# Substitutions in an antibody Fv against a PEP-CTERM protein

The target is a PEP-CTERM protein-sorting domain-containing protein from Oxalicibacterium flavum. The site is a stretch of β-strands and adjoining loops, where aromatic and aliphatic side chains lie among serines and threonines.

Target sequence: MILAGVLAVSCVGAYAANYDVDLGSPSPNGTYSGVFGGTQSVAGAFEDTFTFTPAVSGWALGSLITTSLNAYDDIEFTSATLNGVPFSFGNQGGGQYGFTTVSFLEGPLVIKVFGIAGPALAVGSAMAAAYSGTLSISAVPEPETYAMMLAGLGVFGFMARRRRKNEEREKEGAEPAMA

Starting Fv: VH: DVQLQESGPSLVKPSQTLSLTCSVTGDSISRGVWSWIRKFPGNRLEYMGYVFLEDFTNYNPSLKSRISITRDTSKNQYYLDLNSVTTEDTATYYCANQYEGYWGQGTLVTVSA VL: DIVLTQSPATLSVTPGNSVSLSCRASQSVSKYLHWYQQKSHESPRLLIKYATKRASGIPSRFSGSGSGTDFTLSINSVETEDFGMYFCQQDFGQPWTFGGGTKLEIK

Predicted starting complex, target first:
């Protein structure tokens, strides 16, 4: 598995383990399901961040699971969040499982995973372990999205932006109004 | 636009299973969060649990192994089963949609011998 | 369990006056706090979601504020149809919980 061009995710640089995950197209009833995961090749603490696209709002459920290959190539989750909503962890069969509560969240959706790679190894030891998770979303359109978009565009109070319009882009023809 | 209606017995004997149905119109239960909530005498509300995508459920630990929430998307109904009831389970039971906050009318269930 | 404590337990008010109802959480629920109204012989009705957002069809005299642990429901110029019970509810931590309620009654 290739991490976003970053290998040593436990380094002092901390922001080295960032991933972009594509949720793809929704199912017919407006739901998304994404699979994500991380790998660790160096023993020590890590922080992985997963950002999901497209940015959707709705009821979301996150899950996480480890798979131990042996006592040394192992991952232990210490905490994780989905847009600040914590995962609760339990143990099963030599690994960990975790879930968030189902929460209504505004996109973009971001999962942060904190853990220890190779907890039975000296920090810095070479190792190989992975974990995976899922994100399930029942998306809901938001009337307030129009208001927030207009407010966020403060720019329409100016400048610059005529909006860049790419002419034929019907950007302005599509929206509307303010709510 | 969305309507929920509880149905089931109004009287249940101790040690039996309380089974309720929520019939939903105006929206599909295949998406969103669909809940069971009960109101005890004295106006205390208890969130019992919910069902979500792929039949994921979450239950109040106080009800633990006694509760089961299931759904049938082809009938657009979801269900509550509460096993081994006692008189302390006497309450008005509501089904509800979490996001829009629509609730059924509620059904009083009395548990007595 | 995250305990939601509502105060006062009962609030007597003359129609036309304004009131504030308090909900305090035993630990942070971020913005995941919702307000319901329940009138006699009716089902609860969602008033405010996510601390500050009015639900569809709710009059502008209702507003919510707060985040974290302290939340307030405000009713400006109370009308006679506003009397009844008010509950807060959190869906941040499992199990989801309700407050004990505030009864709004005519003075």
């Amino acid at each position: 598995m290739i991490l976003a061009g970053v290998l040593a995710v436990s380094c002092v640089g901390a922001y080295a383990a960032n991933y972009d995950v594509d949720l793809g197209s929704p199912s017919p009833n407006g739901t998304y399901s994404g699979v994500f995961g991380g790998t660790q090749s160096v023993a020590g603490a890590f922080e992985d961040t997963f950002t999901f696209t497209p940015a959707v709002s709705g009821w979301a459920l996150g899950s996480l699971i480890t798979t131990s290959l042996n006592a040394y190539d192992d991952i232990e989750f210490t905490s994780a969040t989905l847009n600040g909503v914590p995962f609760s962890f339990g143990n099963q069969g030599g690994g960990q499982y975790g879930f968030t509560t189902v929460s209504f969240l505004e996109g973009p959706l971001v999962i942060k995973v904190f853990g220890i790679a190779g907890p039975a190894l000296a920090v810095g030891s070479a190792m190989a372990a992975a974990y995976s998770g899922t994100l399930s979303i029942s998306a809901v359109p938001e009337p307030e999205t129009y208001a927030m978009m207009l407010a966020g565009l403060g720019v329409f109070g100016f400048m610059a932006r005529r909006r860049r319009k790419n002419e034929e882009r019907e950007k302005e023809g599509a929206e509307p109004a303010m709510a | 636009d969305v309507q929920l209606q509880e149905s089931g017995p109004s009287l249940v004997k101790p040690s039996q299973t309380l089974s309720l149905t929520c019939s939903v119109t105006g929206d599909s239960i295949s998406r969103g969060v669909w809940s069971w909530i009960r109101k005890f005498p004295g106006n205390r509300l208890e969130y019992m649990g919910y069902v979500f995508l792929e039949d994921f459920t979450n239950y109040n630990p106080s009800l633990k192994s006694r509760i089961s929430i299931t759904r049938d998307t082809s009938k657009n109904q979801y269900y509550l089963d509460l096993n081994s009831v006692t008189t302390e389970d006497t309450a008005t039971y509501y089904c509800a949609n979490q996001y829009e906050g629509y609730w059924g009318q509620g059904t009083l269930v009395t548990v007595s011998a | 369990d995250i305990v939601l404590t509502q105060s006062p337990a009962t609030l007597s008010v003359t129609p036309g006056n304004s009131v504030s109802l308090s909900c305090r959480a035993s630990q942070s629920v971020s913005k995941y706090l919702h307000w319901y109204q329940q009138k006699s012989h009716e089902s609860p009705r969602l008033l405010i979601k996510y601390a500050t957002k009015r639900a569809s069809g709710i009059p502008s005299r209702f507003s919510g504020s707060g985040s974290g642990t302290d939340f307030t429901l405000s009713i400006n110029s109370v009308e006679t149809e506003d009397f009844g019970m008010y509950f807060c509810q959190q869906d941040f931590g499992q199990p989801w919980t309700f407050g004990g309620g505030t009864k709004l009654e005519i003075k």

All structures and binding effects here are computed rather than measured. Numbering is sequential along each chain; antibody residues are marked VH or VL, and unmarked residues belong to the target.

At the start, VH Phe52 in CDR-H2 sits among Trp59, Leu61, Val102 and Ser138, while CDR-H3 also leans on Trp59. VL covers Val85, Pro86, Phe104 and Leu105, and its CDR-L3 meets Thr101.

## VL Q94L + P95Y

For VL Q94L + P95Y, predicted binding is higher than at the start. VL Gln94 in CDR-L3 hydrogen-bonds to Thr101; the leucine instead lies against Phe99, and the VL Gly93 backbone takes up a bond to Thr101. The loop plausibly gains a hydrophobic contact while keeping the threonine satisfied. Neither residue at VL 95 makes steady contact, though an effect on loop shape is possible. The pair becomes part of the working design.

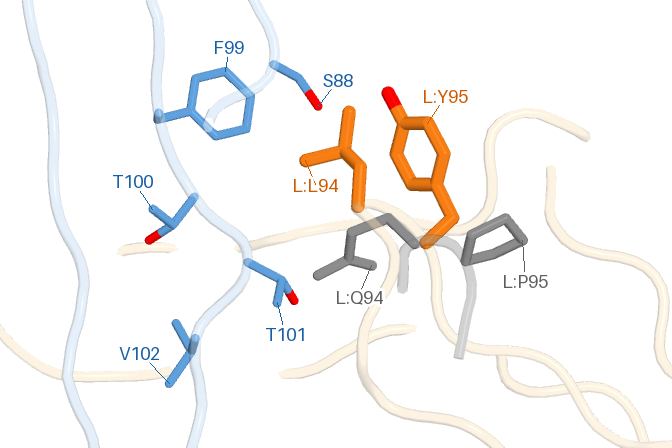
VL Q94L + P95Y near Phe99 and Thr101, with old side chains gray, new ones orange and target residues blue. Throughout, dashed lines are the polar contacts of just the one model drawn; the description keeps to bonds found in a majority of the models.

## VH F52Y + VL S28V + VL Y32F

Relative to the working design, this trio makes the predicted interaction much weaker. No reliable pose emerges, so only the old contacts can guide us. VH Phe52 gains a hydroxyl in largely nonpolar surroundings, and VL Tyr32 loses one beside Val85 and Leu105. Either could be costly; VL Ser28 has no lasting contact to lose.

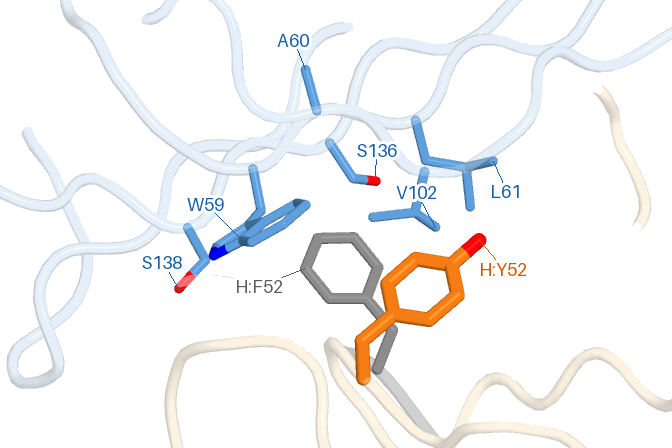
VH F52Y laid onto the earlier pose, among Trp59, Leu61, Val102 and Ser138.

## VH Y99F

Predicted affinity following VH Y99F is roughly maintained. The CDR-H3 tyrosine touches Trp59, Phe104 and Val140, whereas phenylalanine keeps only Trp59. The pose shifts, separating VH Gln98 from Trp59 and breaking the VL Gly93 bond to Thr101. The hydroxyl appears dispensable, but the substitution is not kept.

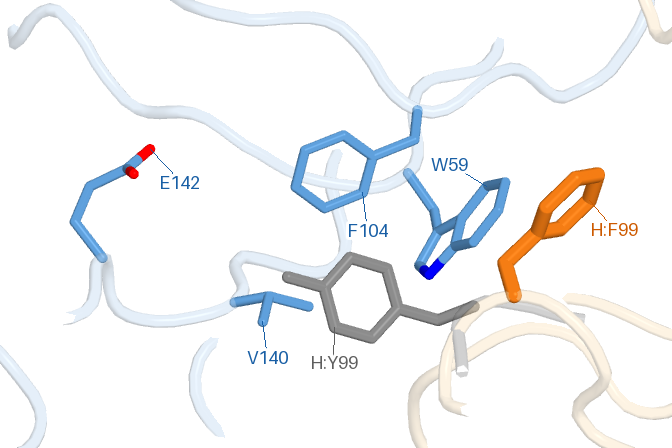
VH Y99F with Trp59, Phe104 and Val140.

## VH G32Y + Y50R + F52M

It would seem that VH G32Y + Y50R + F52M leaves predicted affinity far lower, with no dependable placement of the Fv. In the working design, the VH Gly32 backbone bonds to Ser138 and VH Tyr50 to the Val102 backbone. Added bulk, a charge beside Val102 and loss of the VH Phe52 ring could each disrupt this patch.

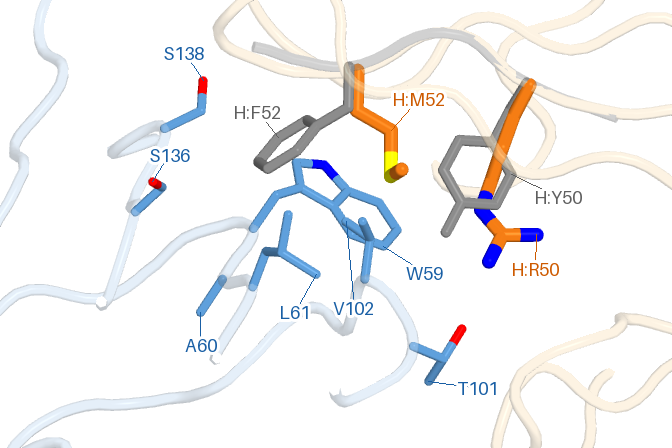
VH Y50R + F52M superposed on the earlier pose, near Trp59, Leu61 and Val102.

## VH F52V + VL Y32K

For VH F52V + VL Y32K, computed binding is far lower, and the pose is uncertain. Valine is probably too short to span Trp59, Leu61 and Val102 as phenylalanine does. Lysine, meanwhile, brings a charge where VL Tyr32 meets the nonpolar Val85 and Leu105.

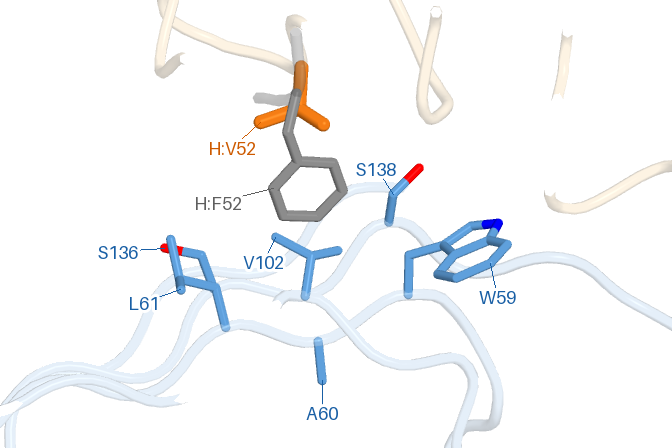
VH F52V placed on the earlier pose, beside Trp59, Leu61 and Val102.

## VH R31S + Q98Y

Against the working design, VH R31S + Q98Y makes the modelled interaction weaker. VH Arg31 in CDR-H1 grazes Asn29 and Ser138; serine does likewise and also brushes Thr31. Tyrosine at VH 98 contacts Trp59, as glutamine does, but the pose moves and VL Phe92 loses Val85. Accommodating the larger ring may displace the Fv, although the serine could also be responsible.

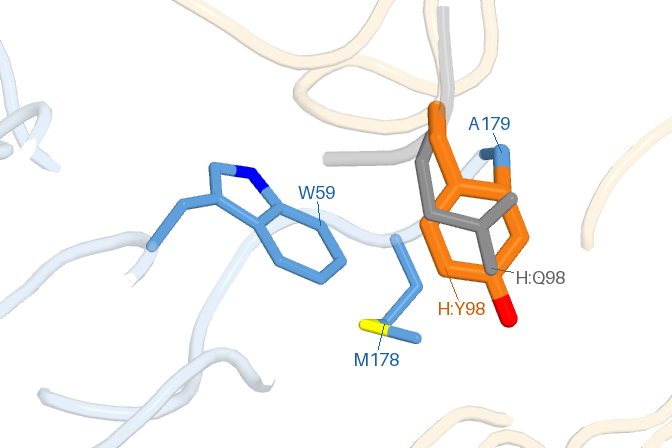
VH Q98Y near Trp59, Met178 and Ala179, with the old binder laid onto the new pose.

## VH R31L

Predicted affinity following VH R31L decreases sharply, and no credible pose remains. The arginine's glancing contacts with Asn29 and Ser138 do not explain so large an effect. This edge position may need a polar side chain.

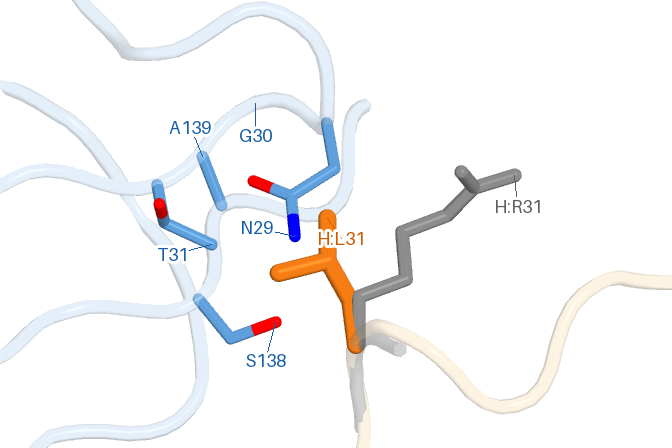
VH R31L overlaid on the earlier pose, near Asn29, Thr31 and Ser138.

## VH R31N + F52D + F56Y

VH R31N + F52D + F56Y appears to leave computed affinity far lower, without a settled pose. Aspartate would put a charge in the hydrophobic seat of VH Phe52, which is usually expensive. That cost cannot be separated from losing VH Arg31 or adding a hydroxyl to VH Phe56 beside Leu61 and Val102.

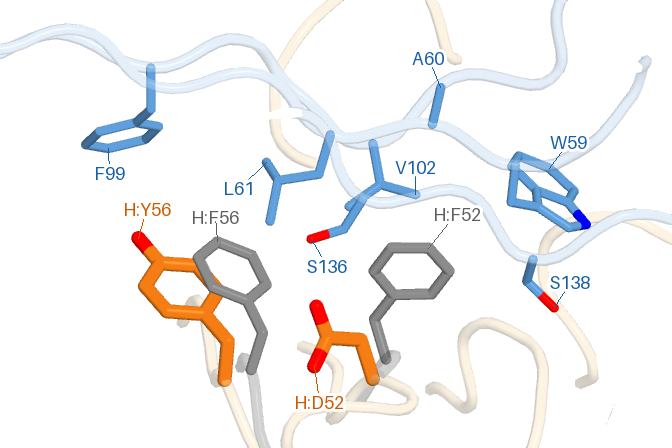
VH F52D + F56Y laid onto the earlier pose, with Trp59, Leu61, Phe99 and Val102.

## VL W96L

For VL W96L, predicted binding is higher. The CDR-L3 tryptophan hydrogen-bonds to Thr101 and touches Val102; leucine simply rests against Thr101. The Fv resettles, and VH Arg31 now lies against Asn29 and bonds to the backbones of Asn29 and Ala139. VH Gln98 loses Trp59, and VL Gly93 loses its bond to Thr101. Removing the bulky indole may allow a better overall fit, and the leucine joins the working design.

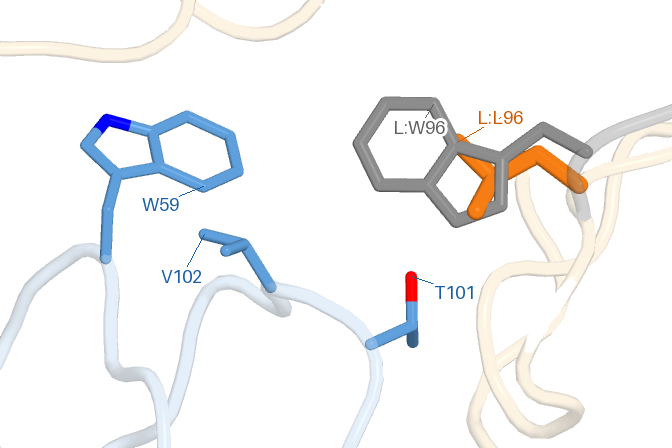
VL W96L with Trp59, Thr101 and Val102.

## VH G32N + Y99L

Relative to the updated working design, VH G32N + Y99L makes the predicted interaction neither clearly stronger nor weaker. In a shifted pose, VH Asn32 preserves the backbone bond to Ser138 and adds packing and a hydrogen bond with Trp59. VH Leu99 touches Trp59, as the tyrosine does. The substitutions may be neutral or may offset each other, and neither is kept.

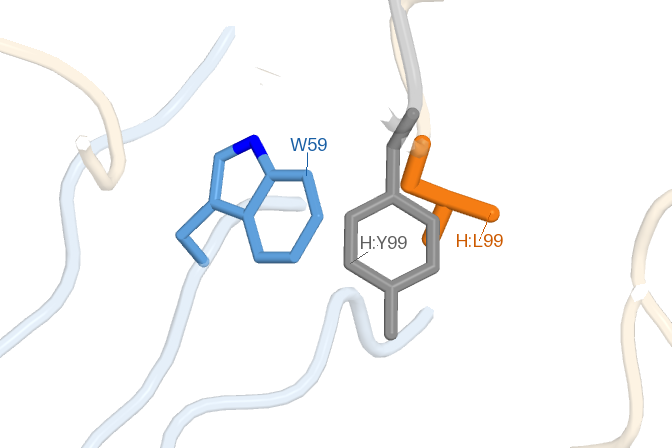
VH Y99L beside Trp59, with the old binder superposed on the new pose.

## VH Q98N + VH Y99F + VL L96Y

Following these three substitutions, predicted affinity increases over the working design. VH Asn98 reaches Trp59, which the glutamine no longer holds, and VH Phe99 stays against that ring. VL Tyr96 retains the leucine's Thr101 contact and adds a hydrogen bond to the Val102 backbone. The pose adjusts, and VH Arg31 gives up its bonds to Asn29 and Ala139.

Since VH Y99F alone is about neutral in an earlier background, the other two are likelier sources of the gain, though neither is isolated. All three carry forward.

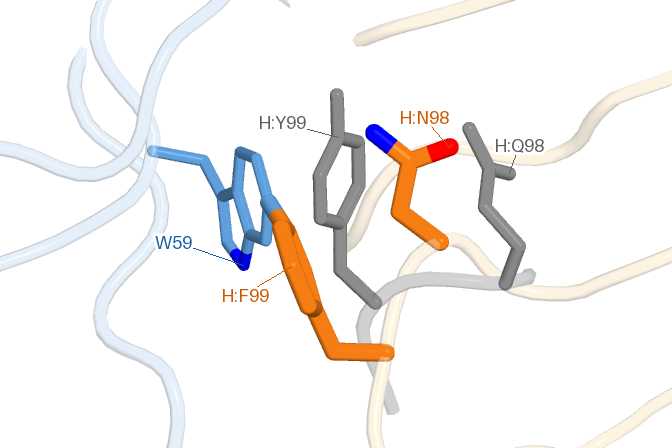
VH Q98N + Y99F beside Trp59.

## VL L94Q + Y96W

It would seem that VL L94Q + Y96W, which restores two starting residues, leaves predicted affinity far lower. Glutamine still contacts Ser88 and Phe99 and adds a bond to Ser88, but the leucine's backbone bond to Thr101 disappears. Tryptophan bonds to Thr101 instead of the Val102 backbone, while Val102 gains VH Phe56 and loses VH Val33. Which hydrogen bonds CDR-L3 makes seems to matter more than simply having them.

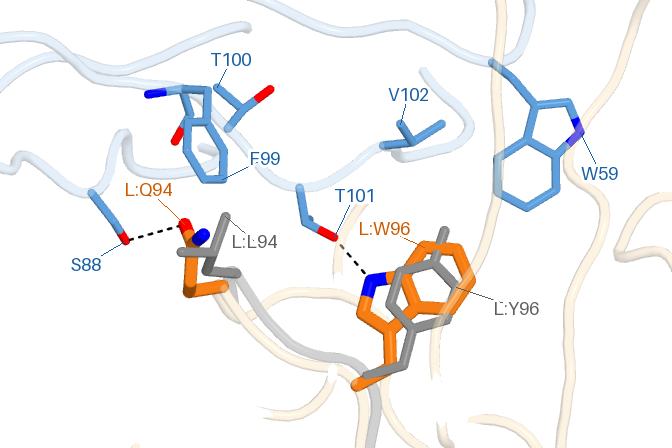
VL L94Q + Y96W with Ser88, Phe99, Thr101 and Val102.

## VH Y50S + VH F52M + VL L94N

For this combination, modelled binding is far lower, and the Fv cannot be placed reliably. Serine is probably too short to reproduce the bonds from VH Tyr50 to Thr101 and the Val102 backbone. Methionine lacks the flat face of VH Phe52, and asparagine at VL 94 offers Phe99 less nonpolar surface.

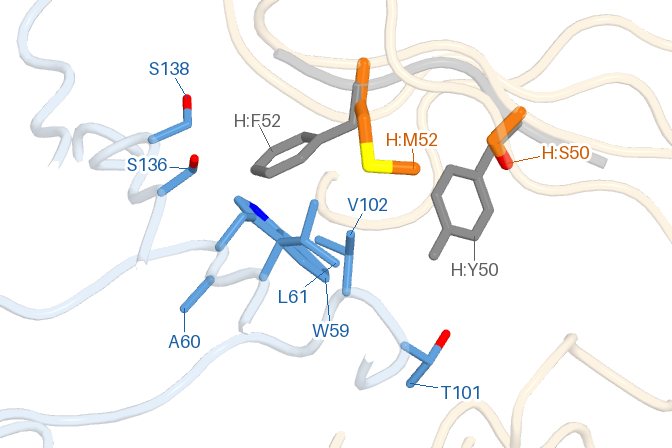
VH Y50S + F52M set on the earlier pose, near Trp59, Thr101 and Val102.

## VH F52L + VH L53F + VL G93S

Compared with the working design, these substitutions make the predicted interaction much weaker, with no trustworthy pose. Both VH positions stay hydrophobic, so shape may matter: VH 52 loses its ring, and a ring could crowd the place of VH Leu53 against Thr31, Ser136, Ile137 and Ser138. VL Gly93 only skims Thr101, but serine could restrict the loop.

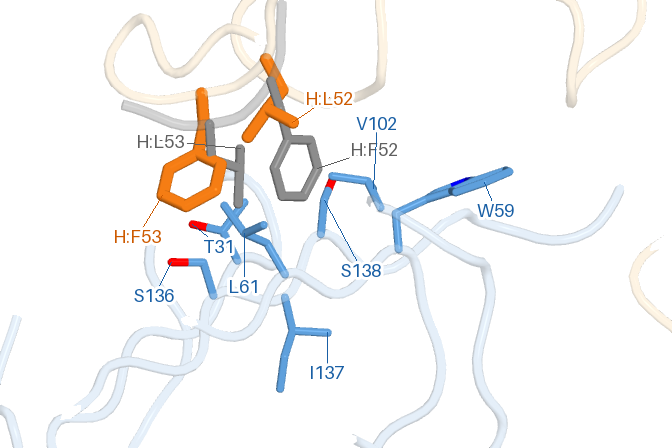
VH F52L + L53F overlaid on the earlier pose, with Thr31, Trp59, Ile137 and Ser138.

## VH R31N + L53T

Expected affinity following VH R31N + L53T falls steeply, and the pose is undetermined. Threonine is shorter and more polar than VH Leu53 and may cover the Ser136 to Ser138 strand poorly. VH Arg31 makes only light contacts, but given the VH R31L result, its loss could also contribute.

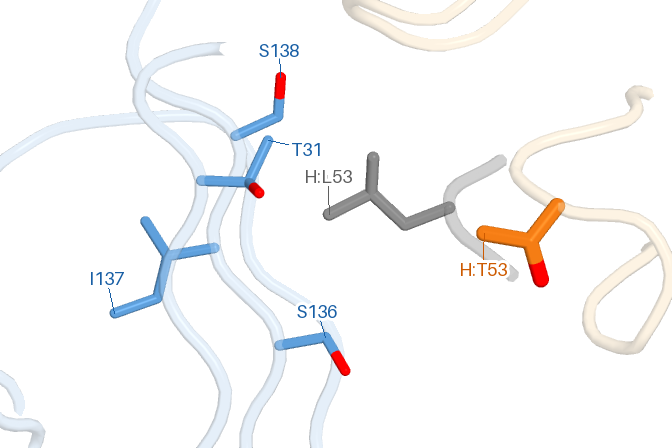
VH L53T laid onto the earlier pose, against Thr31, Ser136, Ile137 and Ser138.

## The resulting Fv and what the target favors

The best design carries VH Q98N + Y99F and VL Q94L + P95Y + W96Y. It is predicted to bind far better than the start, with a confidently modelled interface.

Final Fv: VH: DVQLQESGPSLVKPSQTLSLTCSVTGDSISRGVWSWIRKFPGNRLEYMGYVFLEDFTNYNPSLKSRISITRDTSKNQYYLDLNSVTTEDTATYYCANNFEGYWGQGTLVTVSA VL: DIVLTQSPATLSVTPGNSVSLSCRASQSVSKYLHWYQQKSHESPRLLIKYATKRASGIPSRFSGSGSGTDFTLSINSVETEDFGMYFCQQDFGLYYTFGGGTKLEIK

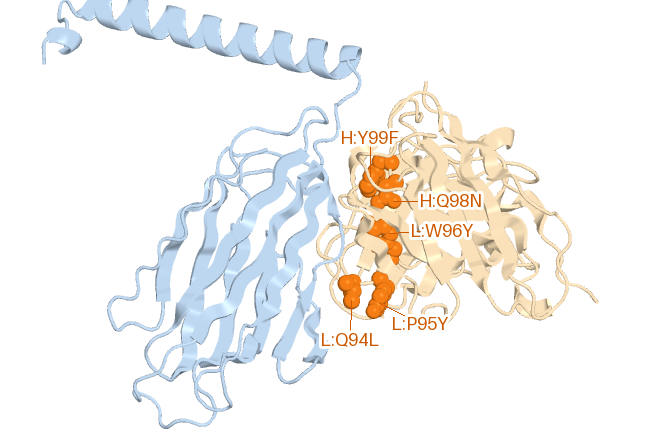
The final complex, with the target pale blue, the Fv pale orange and side chains that differ from the start as orange spheres.

The predictions favor a hydrophobic CDR-H2: VH Phe52 among Trp59, Leu61 and Val102, VH Leu53 along the Ser136 to Ser138 strand, and VH Phe56 against Leu61 and Phe99. They favor tyrosines at VH 50 and VL 96, which combine packing with bonds to the Val102 backbone, and leucine at VL 94 against Phe99. VL Tyr32, VL Tyr50 and VL Phe92 cover the neighboring nonpolar surface. Beside Trp59, a compact asparagine suits VH 98, while VH 99 appears to tolerate tyrosine, phenylalanine or leucine.

They disfavor tryptophan at VL 96, particularly with glutamine at VL 94, and leucine in place of VH Arg31. Replacing VH Phe52 also looks risky: every design that does so loses a reliable pose, although each carries other substitutions too.